The target was the Bet V I allergen from Sordariomycetes.

Target sequence: MDKEKTHEVVRVIDAPVSEVWAIISAFGSERLWFPGVVKSSLDGFGIGAVRTLTFDNGTVVHERLEVADPQTHTIRYLILDGVPNTTNPRGTLRPNGIEGDKTEFSWSGASDWTDPSFKPVLAGILDEMFKGCMDAVAQKLK

Starting nanobody, numbered sequentially along the chain: QVQLVETGGGLVQPGGSLRLSCTASGFTSGLFFITWYRQAPGKQRELVAVILINRDYTNYTDSVRGRFTISRDNTKNMVYLQMNSLKPEDTAVYYCNVLFGNSWGQGTQVTVSS

This is the structural model for those sequences.
Amino acid sequence: MDKEKTHEVVRVIDAPVSEVWAIISAFGSERLWFPGVVKSSLDGFGIGAVRTLTFDNGTVVHERLEVADPQTHTIRYLILDGVPNTTNPRGTLRPNGIEGDKTEFSWSGASDWTDPSFKPVLAGILDEMFKGCMDAVAQKLK
Amino acid sequence: QVQLVETGGGLVQPGGSLRLSCTASGFTSGLFFITWYRQAPGKQRELVAVILINRDYTNYTDSVRGRFTISRDNTKNMVYLQMNSLKPEDTAVYYCNVLFGNSWGQGTQVTVSS
């Protein structure tokens, strides 16, 4: 079963990549920017650290950081709680600086599938989530 | 905190309709997905429909698309699942939950049989 990209959103943020990176790489402080997160923490350091995100709807999500590279501005995380009908669901964030002090910000999800018939539904959910989170980053940088 | 209560299940004949209700109180803001799941005997729990409370977004699994409609009334903190053209394979316990929530209520039984 091949790991395939489930969905990717690419948006342009009207801010320098260094500012976008500063927000998304503040591991353990996601309550300051991530929509709906009311408590956040980080257990460990660097690669292998686990962030805990508590949402205002009572959901608690644990994510292990697999990549956090400031040279390529890449973050990858594994969702330890799982995603229905998937195996090893991961998110990847990659902001890239472009002309005019702007950022081309990519956010993608990927997983293996136990039932691929749910892939289109998850892709739609990810589209709304990623766009909403990117809007929150843009709002913070106005 | 969010509190979710499912109601509206019952016994119907094939081709019939039911409306399930989910009372969802306590949530405030953010990207807030409410989902209907179902679980038939001997099968894993599966996602049926999803709604994003704060935006105009809904989605469905292919097996119910065109027959089921998820909707909301934010002034009453209600989420609904209108189930039309019911089939025997829709027989299951239906659950309302936040997306990826790990706490489950008792659910509401839907039985479609002739």

All structures and effects described here came from computational prediction and may not reflect real binding.

## Mutant 1

Two substitutions were made in the binder's CDR1: leucine 31 to tryptophan and phenylalanine 32 to tryptophan. Leu31 had rested against target Met129 and Gly132, and Phe32 against target Asn57. Relative to the baseline, initially the starting design, the pair left the predicted association essentially unaltered and was not kept. Trp31 additionally reached target Pro35, and Trp32 hydrogen-bonded to target Asp56. Both positions apparently had room for larger rings but gained little from them.

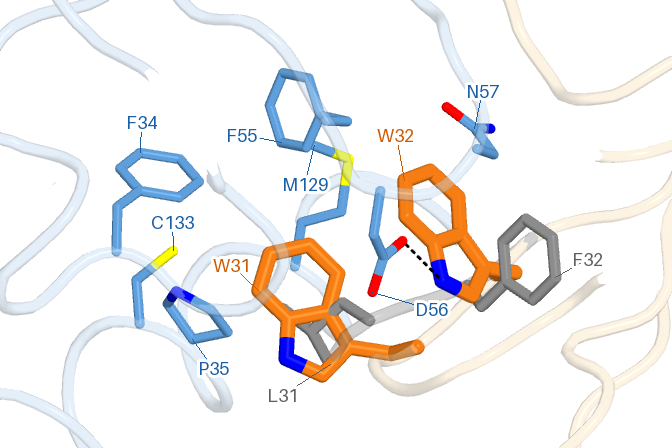
Leucine 31 and phenylalanine 32 to tryptophan near target Pro35, Asp56, Asn57 and Met129, with old side chains gray, new ones orange and target residues blue. These views use one predicted model apiece and draw its polar contacts as dashes; the text counts only contacts that most of the models share.

## Mutant 2

The substitutions were threonine 28 to arginine, phenylalanine 32 to tyrosine and arginine 55 to tyrosine. Thr28 had hydrogen-bonded to target Asp56, Phe32 had touched target Asn57, and Arg55 in CDR2 had formed a salt bridge with target Glu128. Put simply, the binder was predicted to stick less tightly, and the mutant was dropped. It could not be placed reliably on the target. Long, flexible arginine may have substituted poorly for threonine's short-range hydrogen bond.

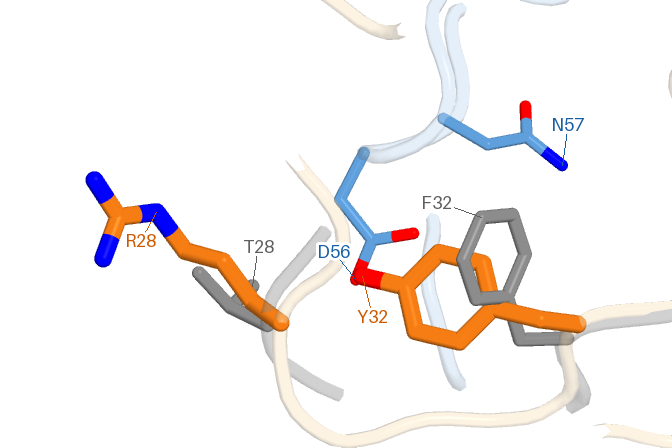
Phenylalanine 32 to tyrosine and threonine 28 to arginine, beside target Asp56 and Asn57.

## Mutant 3

Phenylalanine 32 to tyrosine, next to target Asn57, was combined with valine 50 to lysine and tyrosine 57 to serine in CDR2. Val50 had contacted target Ile125, while Tyr57 had lain along the helix at target Gly124 and Glu128, hydrogen-bonding to its backbone. The modelled complex bound far less tightly than the baseline and was rejected. Its arrangement was uncertain, but a charge beside isoleucine and the loss of a broad ring were both plausible costs.

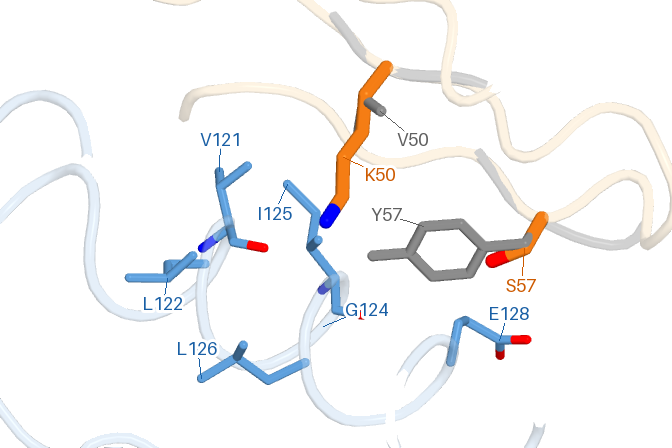
Tyrosine 57 to serine and valine 50 to lysine, overlaid on the earlier design's pose near target Gly124, Ile125 and Glu128.

## Mutant 4

The binder was altered by threonine 28 to isoleucine, arginine 55 to proline and, in CDR3, phenylalanine 100 to glutamate. The original residues had engaged target Asp56, Glu128 and the Val83–Pro84 loop, respectively. Its predicted grip was greatly loosened, and the baseline stood. No dependable binding geometry emerged. Isoleucine lacked the hydroxyl for Asp56, proline may have strained CDR2, and glutamate probably suited the nonpolar loop poorly.

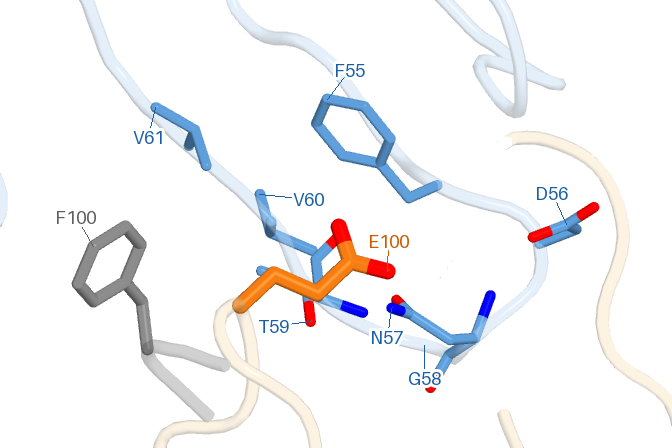
Phenylalanine 100 to glutamate, overlaid on the earlier design's pose near target Asn57, Thr59 and Val61.

## Mutant 5

This mutant carried leucine 31 to valine, phenylalanine 32 to leucine and tyrosine 57 to phenylalanine. The old side chains had met target Met129 and Gly132, Asn57, and the helix around Gly124, respectively. Relative to the baseline, the substitutions weakened the predicted association and were discarded. The binder's position was unresolved, although shortening two adjacent CDR1 side chains may have reduced packing.

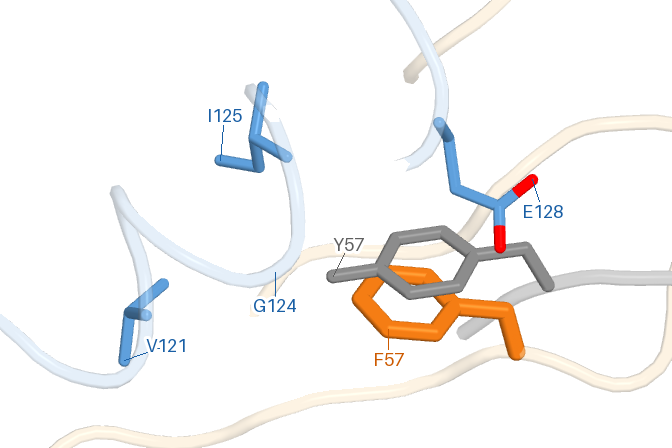
Tyrosine 57 to phenylalanine, beside target Gly124, Ile125 and Glu128.

## Mutant 6

Tyrosine 57 to phenylalanine was paired with glycine 26 to threonine in CDR1. Tyr57 had hydrogen-bonded to the backbone of target Gly124 and Ile125, whereas Gly26 had made no persistent contact. Put simply, the pair made the binder stick more tightly in the prediction, and this became the baseline.

Phe57 lay against target Gly124, Ile125 and Glu128, suggesting that the ring mattered more than the hydroxyl. Thr26 stayed off the target, but binder Gln1 now touched target Gly58 and Thr28 packed against target Asp56, perhaps because CDR1 had settled differently. The result also pointed to the CDR1 substitutions as the likelier burden in mutant 5.

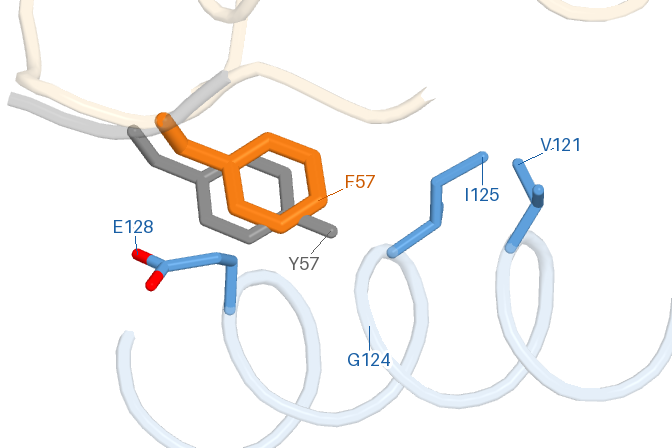
Tyrosine 57 to phenylalanine, with target Val121, Gly124, Ile125 and Glu128.

## Mutant 7

CDR1 received serine 29 to alanine, phenylalanine 32 to tyrosine and phenylalanine 33 to isoleucine. Ser29 had grazed target Asp56, Phe32 had touched target Asn57, and Phe33 had covered target Ile125 and Glu128. The complex was expected to bind far less tightly than the baseline and was set aside. No reliable placement was found. Branched isoleucine may have failed to cover the helix as the flat ring had, though its effect was not isolated.

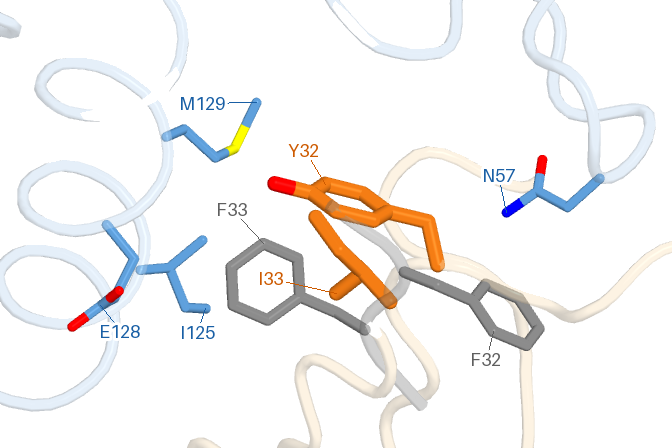
Phenylalanine 33 to isoleucine and phenylalanine 32 to tyrosine, near target Asn57, Ile125, Glu128 and Met129.

## Mutant 8

The binder was altered by leucine 52 to histidine, asparagine 59 to methionine and phenylalanine 100 to tyrosine. These positions had contacted target Glu128, Val121 and the Val83–Pro84 loop, respectively. Its computed grip was greatly loosened, so none was retained. The binding mode was uncertain, but added polarity at positions 52 and 100 could have disturbed close nonpolar packing.

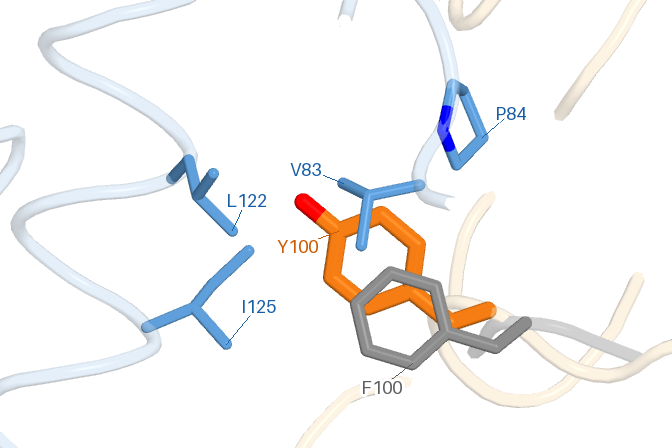
Phenylalanine 100 to tyrosine, beside target Val83, Pro84 and Ile125.

## Mutant 9

Serine 29 to aspartate accompanied the reversion of phenylalanine 57 to tyrosine. Ser29 had brushed target Asp56, and Phe57 had lain on target Gly124, Ile125 and Glu128. Relative to the baseline, the pair did not appreciably alter the predicted association and was not adopted. Asp29 remained peripheral and Tyr57 regained its backbone hydrogen bonds, consistent with either ring serving on the helix.

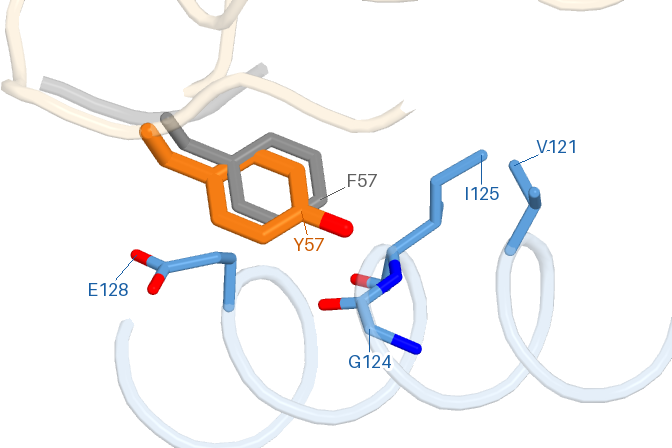
Phenylalanine 57 to tyrosine, beside target Gly124, Ile125 and Glu128.

## Mutant 10

Serine 29 to aspartate and phenylalanine 57 to tyrosine were repeated with phenylalanine 100 to methionine, at the contact with target Val83 and Pro84. Put simply, the binder was expected to stick more tightly, and all three entered the baseline.

Only Met100 distinguished this mutant from the previous one, so it accounted for the gain in this background. It lightly touched target Thr59, Val61, Ile79, Asp81, Gly82 and Val83. A flexible nonpolar chain may have fitted this uneven surface better than a rigid ring. Asp29 stayed marginal, and Tyr57 packed without its hydrogen bonds.

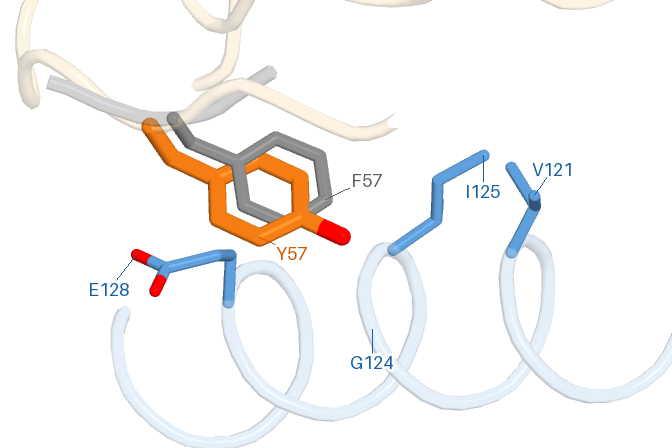
Phenylalanine 57 to tyrosine, with target Val121, Gly124, Ile125 and Glu128.

## Mutant 11

The substitutions were glycine 30 to serine, phenylalanine 32 to asparagine and arginine 55 to glycine. Gly30 had skimmed target Pro35 and Gly36, Phe32 had contacted target Asn57, and Arg55 now only grazed target Glu128 and Gly132. The modelled complex bound more tightly than the baseline and replaced it.

Ser30 hydrogen-bonded to target Asp56, a plausible benefit of a small hydroxyl beside a carboxylate. Asn32 only brushed target Asn57 and Gly55 made no lasting contact, so neither former side chain appeared essential. Elsewhere, Tyr57 bonded to the backbone of target Val121, and Leu31 lost a contact with target Pro35. Individual contributions could not be separated.

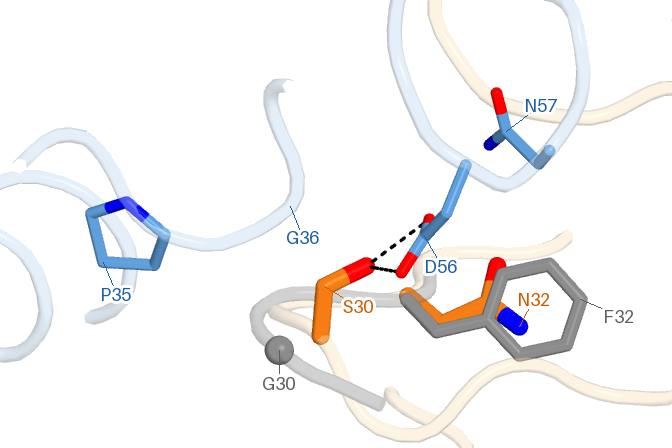
Glycine 30 to serine and phenylalanine 32 to asparagine, near target Pro35, Asp56 and Asn57.

## Mutant 12

The binder was altered by leucine 31 to methionine, methionine 100 to phenylalanine and glycine 101 to arginine. Leu31 had touched target Met129 and Gly132, Met100 target Val83, and Gly101, faintly, target Thr59. Its predicted grip was loosened, and the baseline was kept.

Met31 shifted to target Glu128 and Met129, Phe100 met target Val83 and Pro84, and Arg101 touched target Gly58 and bonded to the backbone of target Asn57. However, binder Val2 lost its backbone hydrogen bond to Asn57, and Thr28 lost its packing there. These losses may have outweighed the new contacts.

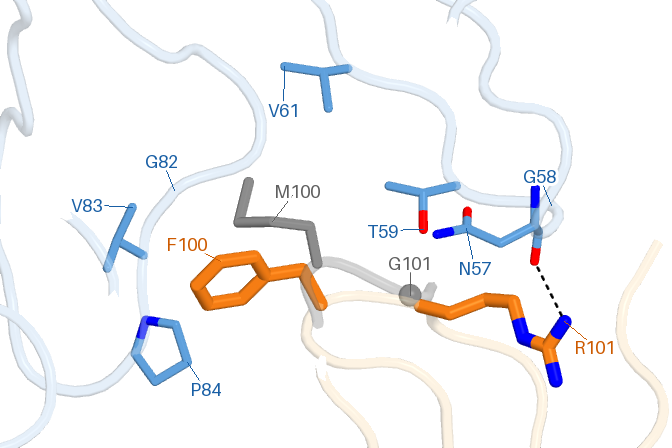
Methionine 100 to phenylalanine and glycine 101 to arginine, near target Asn57, Gly58, Val83 and Pro84.

## Mutant 13

This mutant combined leucine 31 to isoleucine, tyrosine 57 to phenylalanine and glycine 101 to phenylalanine. Leu31 and Tyr57 had both lain on the helix spanning target Val121 to Gly132, and Gly101 near target Thr59. Relative to the baseline, the substitutions greatly weakened the predicted association and were rejected.

Ile31 moved to target Asn57, Phe57 touched only target Val121, and Phe101 covered target Asn57 to Thr59. New contacts formed, including binder Leu47 with target Pro84, but Leu52 left target Glu128, and Thr28 and Val98 left target Asn57. Since Phe57 had been tolerated earlier, bulk at position 101 or branching at 31 more likely displaced the binder.

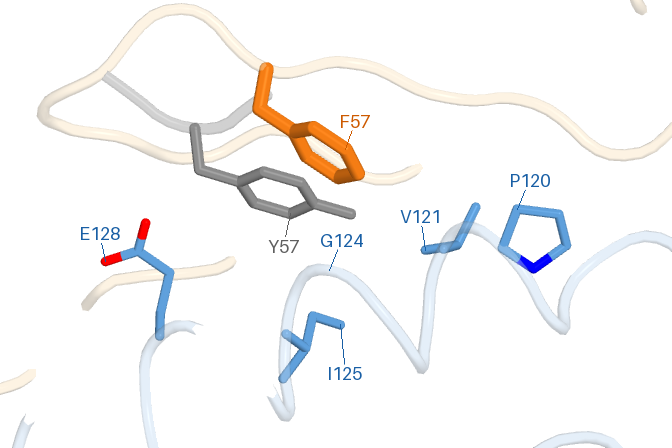
Tyrosine 57 to phenylalanine, near target Val121, Gly124, Ile125 and Glu128.

## Mutant 14

The substitutions were asparagine 32 to valine, phenylalanine 33 to isoleucine and valine 50 to leucine. Asn32 had grazed target Asn57, Phe33 had spanned target Ile125, Glu128 and Met129, and Val50 had also met Ile125. Put simply, the binder was predicted to stick far less tightly, and the mutant was discarded. It had no well-defined position on the target. Together with mutant 7, this suggested that packing around Ile125 depended on shape as well as hydrophobicity.

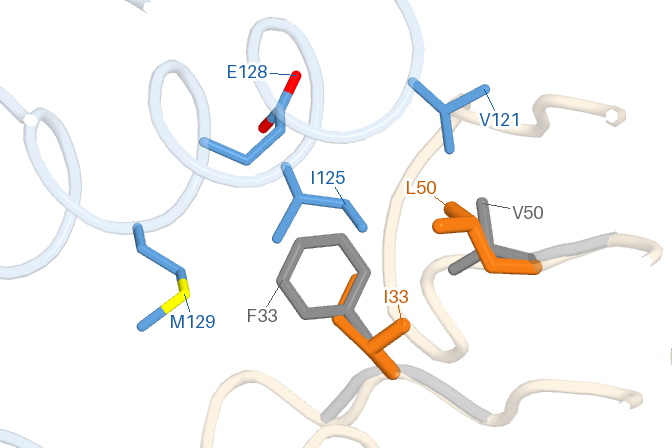
Phenylalanine 33 to isoleucine and valine 50 to leucine, overlaid on the earlier design's pose near target Ile125, Glu128 and Met129.

## Mutant 15

Methionine 100 to phenylalanine and glycine 101 to arginine, at the contacts with target Val83 and Thr59, were tested with Leu31 intact. The complex was computed to bind less tightly than the baseline and was not pursued. Both new residues behaved as in mutant 12, and Val2 and Thr28 lost the same interactions with target Asn57. The CDR3 pair therefore sufficed for a predicted loss.

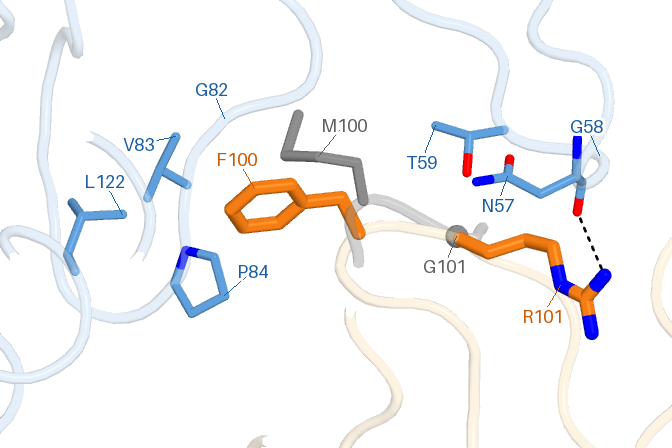
Methionine 100 to phenylalanine and glycine 101 to arginine, beside target Asn57, Gly58, Val83 and Pro84.

## Mutant 16

The binder was altered by threonine 28 to glycine and glycine 101 to arginine. Thr28 had hydrogen-bonded to target Asp56 and packed on Asp56 and Asn57, while Gly101 had brushed target Thr59. The expected grip was loosened, and the baseline remained. Gly28 made only faint contact, and Arg101 none that persisted. Val2 lost its backbone bond to target Asn57, as in every Arg101 mutant, suggesting that arginine disturbed this edge of the interface.

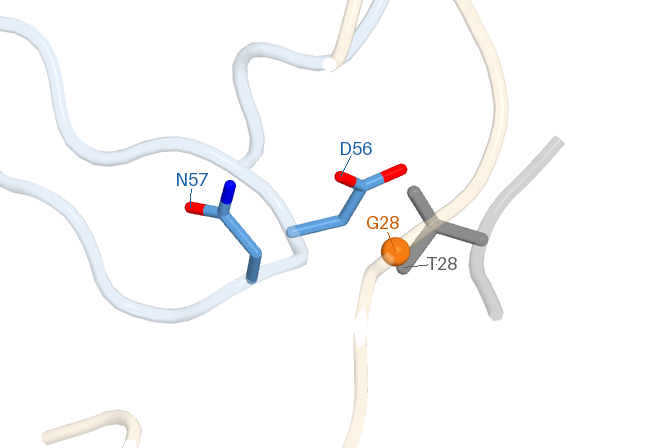
Threonine 28 to glycine, beside target Asp56 and Asn57.

## Final design and target preferences

Mutant 11 was the best design overall, differing from the start by Thr26, Asp29, Ser30, Asn32, Gly55 and Met100. It was predicted to bind far better than the starting nanobody, with moderate confidence in the modelled interface.

Final sequence: QVQLVETGGGLVQPGGSLRLSCTASTFTDSLNFITWYRQAPGKQRELVAVILINGDYTNYTDSVRGRFTISRDNTKNMVYLQMNSLKPEDTAVYYCNVLMGNSWGQGTQVTVSS

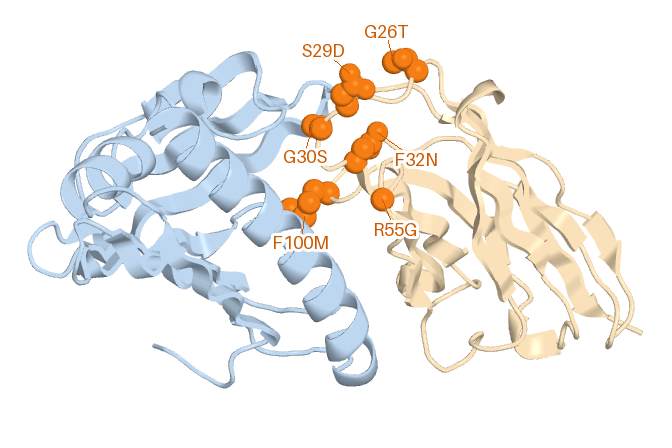
The final complex, with the target pale blue, the binder pale orange and side chains that differ from the start as orange spheres.

Along the target's helical surface from Phe118 to Gly132, the predictions favored closely fitted, mostly nonpolar binder residues. These included phenylalanine at 33, tyrosine or phenylalanine at 57, leucine at 31 and 52, and Val50 and Leu99 against target Ile125. At the target's Asp56–Asn57 loop, they favored small hydroxyl side chains at binder positions 28 and 30, with Val2 free to form its backbone hydrogen bond. Near target Val83, methionine was preferred to phenylalanine at binder position 100, and the favored designs all retained Gly101. The binder's Phe32 ring and Arg55 salt bridge appeared dispensable.

The predictions disfavored mutants that replaced binder Thr28 or Val50, removed the ring at 33 or 57, placed a charge at 100, or added bulk at 101. Each of these changes was tested alongside others, so the cautions apply most firmly to the combinations tried.